Researcher: The target is 7,8-dihydroneopterin aldolase, a folate biosynthesis enzyme, from a bacterium of the Terrabacteria group. The site in question is a surface where strands, helices and loops meet, and the binder is a nanobody.

The target sequence is: MDVIQLAGMSFYGYHGVRHEERSLGQRFTVDLQLELDLTTAARDDDLATSVDYAEVWHCVQGVVEGPPARLIETVGARIVEALLDRFQRVERVSVRIAKPWAPIPGAHLSTVAVELSRTRPDPPGGDPGQG

The starting nanobody is: QVQLVESGGGLVQAGGSLRLSCAASGSISSHNIRGWYRQAPGKQRELVATIGSSGYINYADSVKGRFTISRDNAKNTVYLQMNSLKPEDTAVYYCRHVSFDPDSADDYWGQGTQVTVSS

This is the structural model for those sequences.
């Protein structure tokens, strides 16, 4: 499988359980790997047989800037689901979503991140050609 | 550099309405969140409403159904329509502009506008 990567995307959201997170919000970073077959797109120079990364970015923006979640795991799952739903050519999505912050000067922990990976599920009951 | 100009505050009787405006000028990033916060005397500043560049709107529970945030991108202005005002809404209201571009220090606050709701 070939890969399209979108790295270092930055968004602002209100996800979290703490009052400060939900009131003031914070920056989130998102990194993606989209696995798909790019053979046709590369041969024919045709965006219609690939994935428009500007559209991917806007899809992620809609999730991260959308309804607040309590957990970044939930945000990551929403991103994966939205991308698989909208971009049918994509076989697998890997997402890293992070809260990049410095909790205290001289901090021992600078980032909390979640990585999720999901392959497109097999079609239900396979091909209904027997019917 | 972003400058924020707030207007529309004032004194109003309970049950009345006010419309706040916040015009932004200068170098406006396409990736931003704008919002309104308020601070009553002796209390911490609290979120009232936000509107992101994606169009998603978030309201504090205490104002849902009474307040409406909107934006006019051509004028770089956000509005807060405040209806059915209560004395508990009395506060200084601050406009906020947040850019999330990596190299920007674009977390800007307005100077605030007083809203006073008389009983």
């Amino acid at each position: 499988m070939d890969v399209i990567q979108l790295a270092g995307m930055s968004f602002y959201g209100y996800h979290g359980v703490r009052h400060e997170e939900r009131s003031l919000g914070q920056r989130f970073t998102v990194d993606l790997q989209l696995e798909l077959d790019l053979t046709t797109a590369a041969r024919d120079d045709d965006l219609a047989t690939s994935v428009d990364y500007a559209e991917v970015w806007h899809c992620v923006q809609g999730v991260v800037e959308g309804p607040p979640a309590r957990l970044i795991e939930t945000v990551g799952a929403r991103i994966v689901e939205a991308l698989l739903d909208r971009f049918q050519r994509v076989e697998r999505v890997s997402v890293r979503i992070a809260k990049p912050w410095a909790p205290i000067p001289g901090a021992h922990l600078s980032t909390v991140a979640v990585e999720l990976s999901r392959t497109r599920p097999d079609p239900p009951g396979g091909d209904p050609g027997q019917g | 550099q972003v400058q924020l100009v707030e207007s529309g505050g004032g004194l109003v009787q309970a049950g009345g309405s006010l419309r706040l405006s916040c015009a932004a000028s200068g170098s406006i990033s396409s990736h931003n969140i704008r919002g309104w916060y308020r601070q009553a005397p002796g209390k911490q500043r609290e979120l009232v409403a936000t509107i992101g560049s994606s169009g998603y709107i978030n309201y504090a529970d205490s104002v849902k159904g009474r307040f409406t945030i909107s934006r006019d991108n051509a004028k770089n202005t956000v509005y807060l329509q405040m209806n059915s005002l209560k004395p508990e809404d009395t506060a200084v209201y601050y406009c906020r502009h947040v850019s999330f571009d990596p190299d920007s220090a674009d977390d800007y606050w307005g100077q605030g506008t007083q809203v006073t709701v008389s009983s």

Modeller: Every structure and binding outcome here is a computed prediction, and none comes from an assay. Residues are numbered sequentially along each chain, not by an antibody scheme. The starting design is the current lead, though it has no reliable placement on the target.

Researcher: Consider S54K, in CDR2, for the first round. Does it raise, lower or preserve predicted binding?

Modeller: It lowers it. A small hydroxyl side chain becomes long and positively charged, but neither version docks convincingly, so contacts cannot explain the loss.

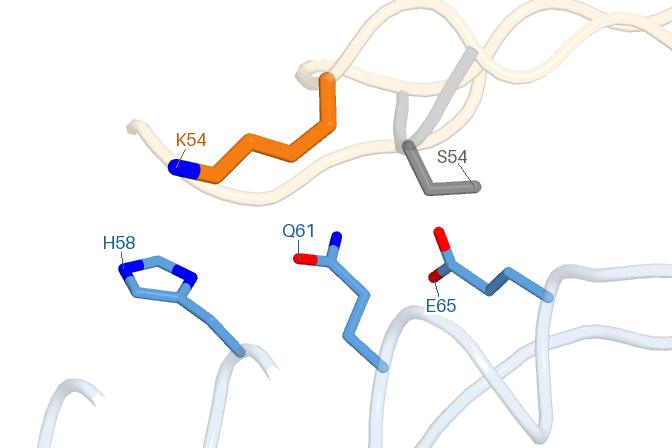
S54K near target His58, Gln61 and Glu65, with the old side chain gray, the new one orange and target residues blue. Each close-up shows one of several predicted models, with close polar atoms joined by dashes; the text follows the consensus of the predictions, so the two can differ.

Researcher: True or false: relative to the current lead, Y56K in CDR2 would favor predicted binding.

Modeller: False; it is predicted to disfavor binding. An aromatic ring gives way to a flexible cation, with no dependable interface before or after.

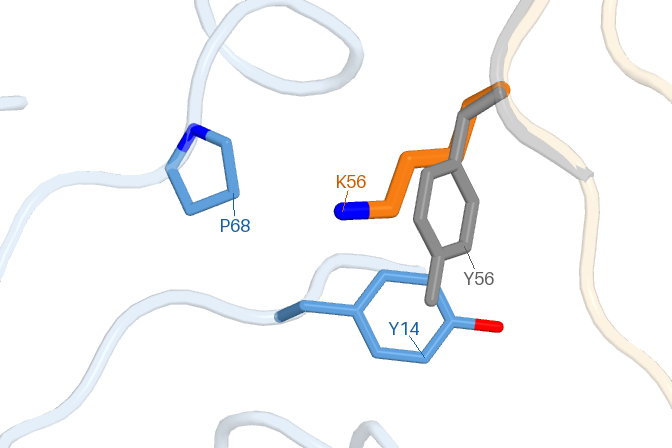
Y56K with target Tyr14 and Pro68, the old binder laid onto the new pose.

Researcher: Summarise the binding consequence of H31S, in CDR1.

Modeller: Essentially unaltered predicted binding. The histidine has no trustworthy placement, and the smaller serine finds no consistent partner on the target. The mutation is not kept.

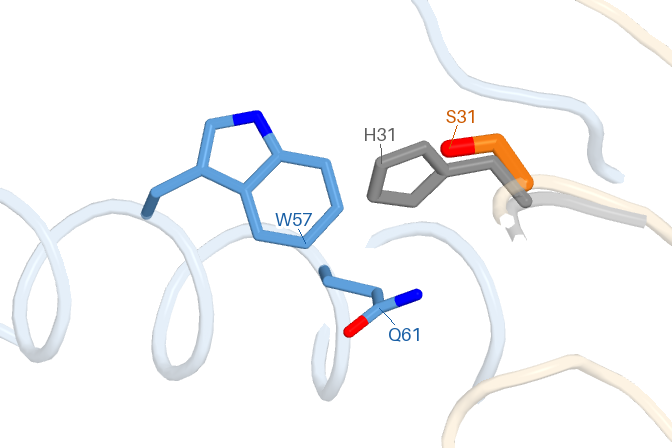
H31S with target Trp57 and Gln61.

Researcher: Consider S99D, in CDR3. Does predicted binding rise, fall or hold?

Modeller: It roughly holds. The docking stays uncertain with the added negative charge, and the binder keeps Ser99.

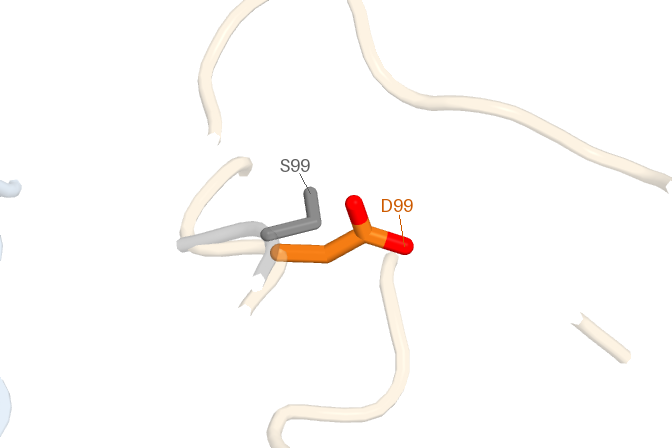
S99D, with no target residue close enough to draw.

Researcher: True or false: Y56G would improve on the current lead.

Modeller: False; modelled binding weakens. Glycine removes the side chain and loosens the backbone, but without a settled complex those effects cannot be separated.

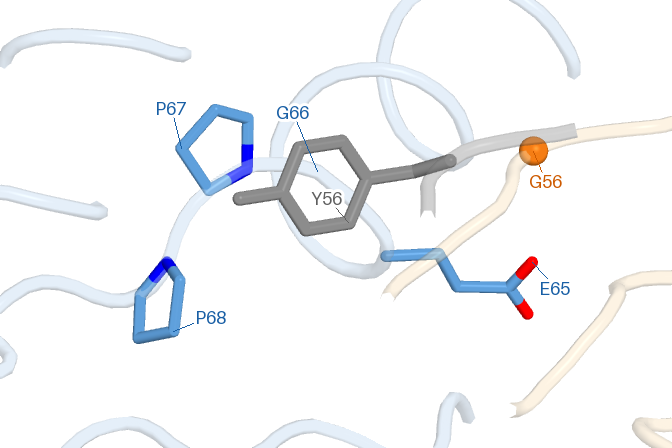
Y56G with target Glu65, Gly66, Pro67 and Pro68.

Researcher: Summarise the effect of G52D and Y56H in CDR2, together with R96K in CDR3.

Modeller: Reduced predicted binding. The binder gains a carboxylate, takes a smaller ring and trades a guanidinium for an amine. Its placement remains unclear, and no single mutation can be blamed.

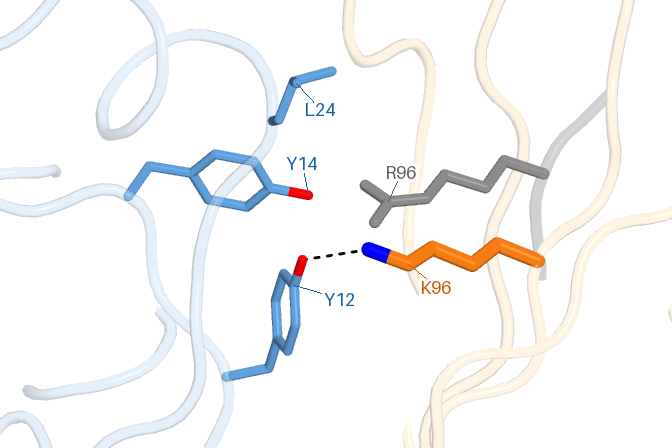
R96K with target Tyr12, Tyr14 and Leu24.

Researcher: Consider Y56L. Which way does predicted binding move, if at all?

Modeller: Down. Leucine is hydrophobic but lacks tyrosine's ring and hydroxyl, which suggests that hydrophobicity alone is not enough here. There are no reliable contacts to confirm that.

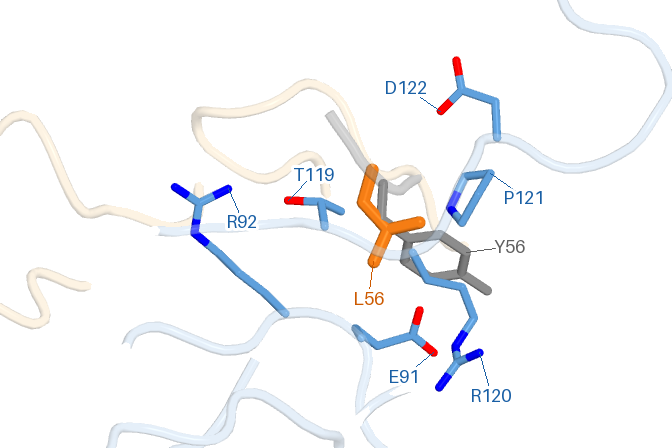
Y56L with target Glu91, Arg92 and Thr119 to Asp122, the old binder laid onto the new pose.

Researcher: True or false: S54G would favor modelled binding.

Modeller: False; binding is expected to stay about the same. The serine has no secure placement, and the glycine only grazes target Gln61. The binder keeps Ser54.

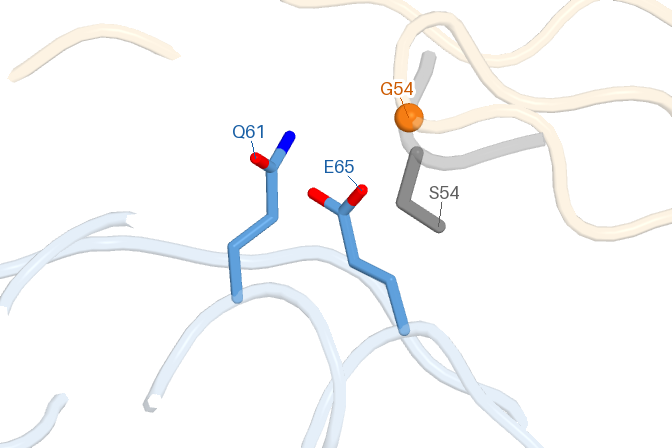
S54G with target Gln61 and Glu65.

Researcher: Sum up what G52I does to binding.

Modeller: It reduces predicted binding. A branched hydrocarbon replaces glycine in CDR2, and the nanobody still finds no definite orientation, so the cause is open.

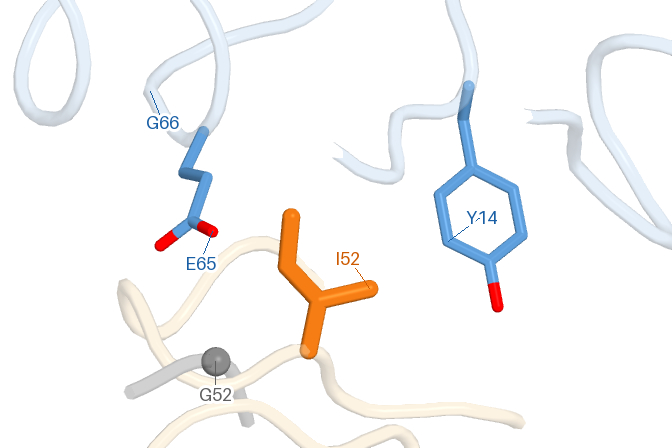
G52I with target Tyr14, Glu65 and Gly66.

Researcher: Consider S99G. Does it raise, lower or preserve binding?

Modeller: It lowers computed binding. Glycine may make CDR3 floppier and costlier to order, but that is an inference, since neither version has a well-defined interface.

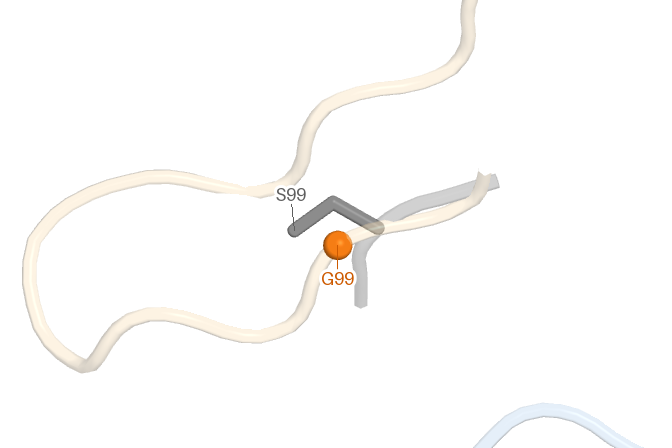
S99G, with no target residue within drawing range.

Researcher: True or false: relative to the current lead, Y56R would favor predicted binding.

Modeller: False; it is expected to weaken binding, with no clear docking to explain why. Lysine, glycine, leucine and arginine all fall short of tyrosine here, so its ring or hydroxyl probably matters.

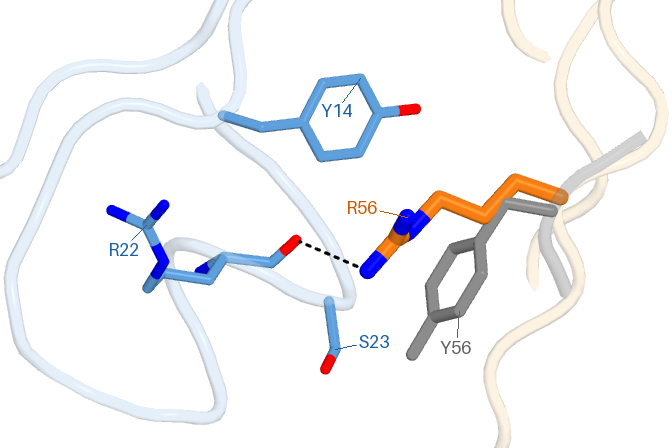
Y56R with target Tyr14, Arg22 and Ser23, the old binder laid onto the new pose.

Researcher: Summarise the binding consequence of combining S54V, R96N and S99G in one round.

Modeller: Reduced predicted binding, with the docking still unresolved. CDR2 gains a hydrophobic group, while CDR3 loses a positive charge and a hydroxyl. S99G is unfavorable alone, but the share of the other two is unknown. The starting design remains the current lead.

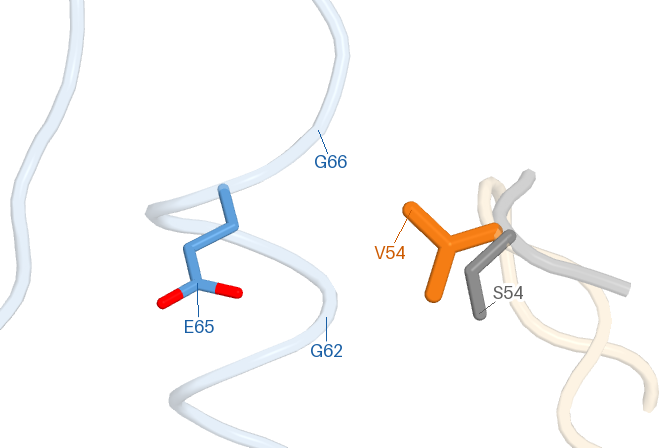
S54V with target Gly62, Glu65 and Gly66, the old binder laid onto the new pose.

Researcher: Consider S104N, in CDR3. Does predicted binding rise, fall or hold?

Modeller: It holds, more or less. One small polar residue replaces another, the placement stays doubtful, and the mutation is dropped.

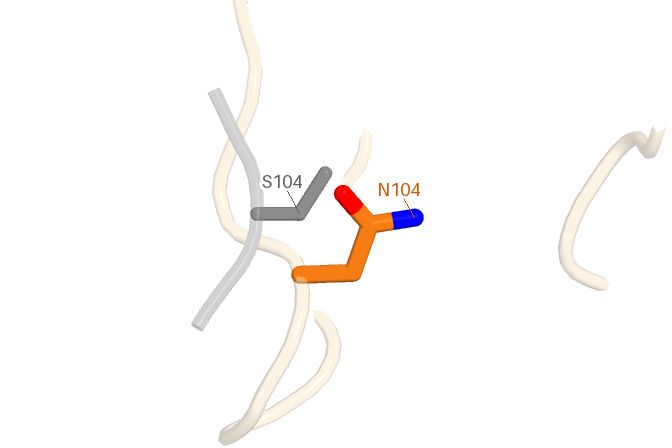
S104N, with no target residue near enough to show.

Researcher: True or false: G52Q would favor predicted binding.

Modeller: True, and the predicted gain is large. The nanobody now has a defined placement, with its Gln52 resting against target Tyr14 and Glu65 and hydrogen bonding to the Glu65 backbone. Glycine has no side chain to offer and isoleucine has no polar tip, so reach combined with an amide is the likely advantage. This becomes the current lead.

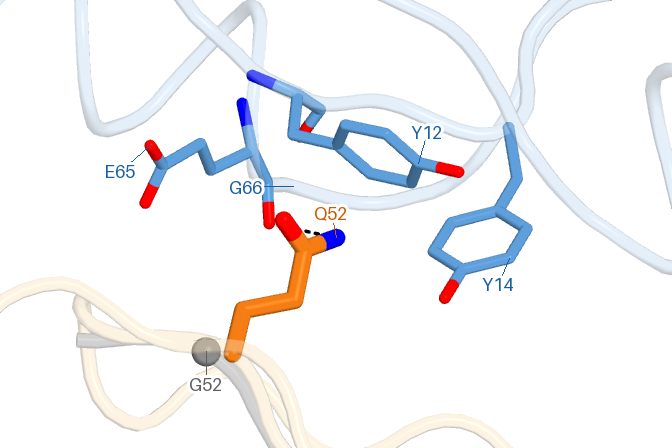
G52Q with target Tyr12, Tyr14, Glu65 and Gly66.

Researcher: Summarise the consequence of adding Y56N in CDR2 with R96M and P102R in CDR3.

Modeller: Greatly reduced predicted binding. In the current lead, binder Tyr56 lies along target Glu65, Gly66, Pro67 and Pro68, and aromatic rings often pair well with proline. Binder Arg96 hydrogen bonds to target Tyr12 and the Leu24 backbone, and also leans on Leu24. The backbone of binder Pro102 hydrogen bonds to target Arg27.

The variant loses that defined placement. Asparagine lacks the broad ring, methionine cannot reproduce arginine's hydrogen bonds, and replacing proline may loosen the loop. Any of these could contribute, and none is kept.

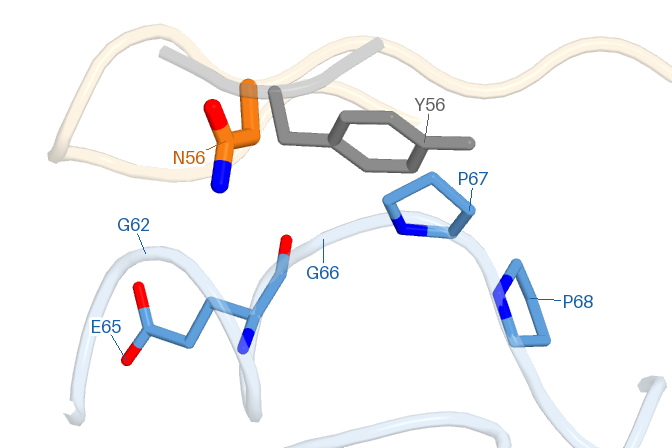
Y56N with target Gly62 and Glu65 to Pro68, the variant laid onto the earlier design's pose.

Researcher: Consider N58L, in CDR2. Does it raise, lower or preserve predicted binding?

Modeller: It raises it. Binder Asn58 only brushes target Pro68, whereas leucine settles against both Pro68 and Tyr14. Those rings present nonpolar surfaces, which probably suit a hydrocarbon better than an amide. N58L joins G52Q in the current lead.

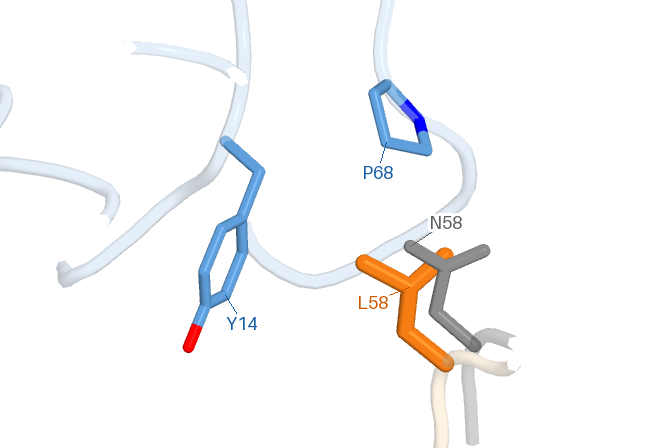
N58L with target Tyr14 and Pro68.

Researcher: True or false: T50V in CDR2, with F100Y and A105F in CDR3, would favor modelled binding.

Modeller: True; predicted binding improves, and all three are kept. Binder Val50 meets target Tyr14 as threonine does, with a methyl in place of the hydroxyl. Binder Phe100 contacts target Ser10, Phe11, Tyr12 and Arg27; tyrosine retains the packing with Phe11 and Tyr12 and adds a hydrogen bond to target Glu65. Binder Ala105 scarcely reaches target Tyr12 and Arg27, while phenylalanine lies against both, a plausible setting for an aromatic ring.

Elsewhere in the binder, Leu47 gains contact with target Tyr14 and Gln52 regains it. Binder Ser54 shifts its hydrogen bond to the backbone of target Glu65, and binder Tyr56 loses its contact with that glutamate. The mutations arrive together, so none earns the credit alone.

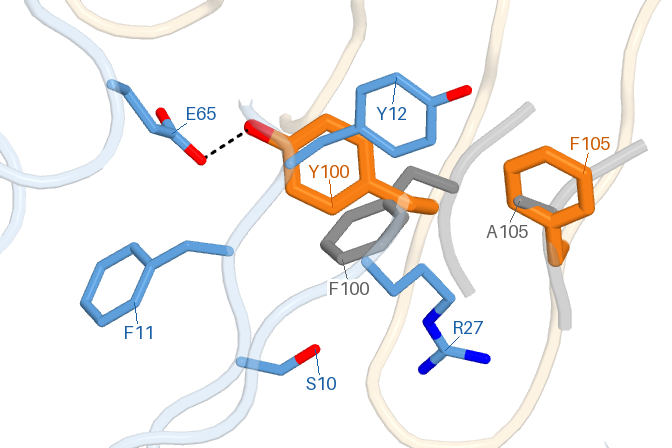
F100Y and A105F with target Ser10, Phe11, Tyr12, Arg27 and Glu65.

Researcher: Which design is best overall?

Modeller: The one carrying T50V, G52Q, N58L, F100Y and A105F. Its predicted binding is far better than the starting design's, and its interface is modelled with confidence.

Its sequence is: QVQLVESGGGLVQAGGSLRLSCAASGSISSHNIRGWYRQAPGKQRELVAVIQSSGYILYADSVKGRFTISRDNAKNTVYLQMNSLKPEDTAVYYCRHVSYDPDSFDDYWGQGTQVTVSS

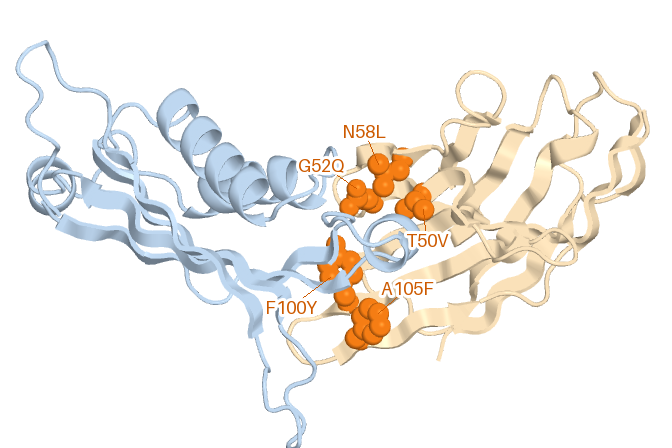
The final complex, with the target pale blue, the binder pale orange and side chains that differ from the start as orange spheres.

Researcher: What does this target want from a binder?

Modeller: The predictions favor covering the target's Tyr12 and Tyr14 with nonpolar and aromatic side chains. Binder Leu47, Val50 and Leu58 gather on Tyr14, while binder Ile33, Val98, Tyr100 and Phe105 gather on Tyr12. To either side, binder Tyr56 covers target Gly66 and Pro67, and framework Tyr37 and Trp109 meet target Leu24.

They also favor polar groups that reach the target's backbone. Glutamine at binder position 52 gives the clearest single gain, and in the final design it bonds to the backbone of target Tyr12 rather than Glu65. Binder Tyr37, Ser54 and Arg96 bond to the backbone of target Ser23, Glu65 and Leu24 respectively, while the binder's own backbone at Asp101 and Pro102 holds target Arg27.

In the starting binder, the predictions disfavor every tested replacement of Tyr56, as well as isoleucine at 52, lysine at 54 and glycine at 99. Binder Arg96 also looks worth keeping, although it is only ever changed alongside other residues.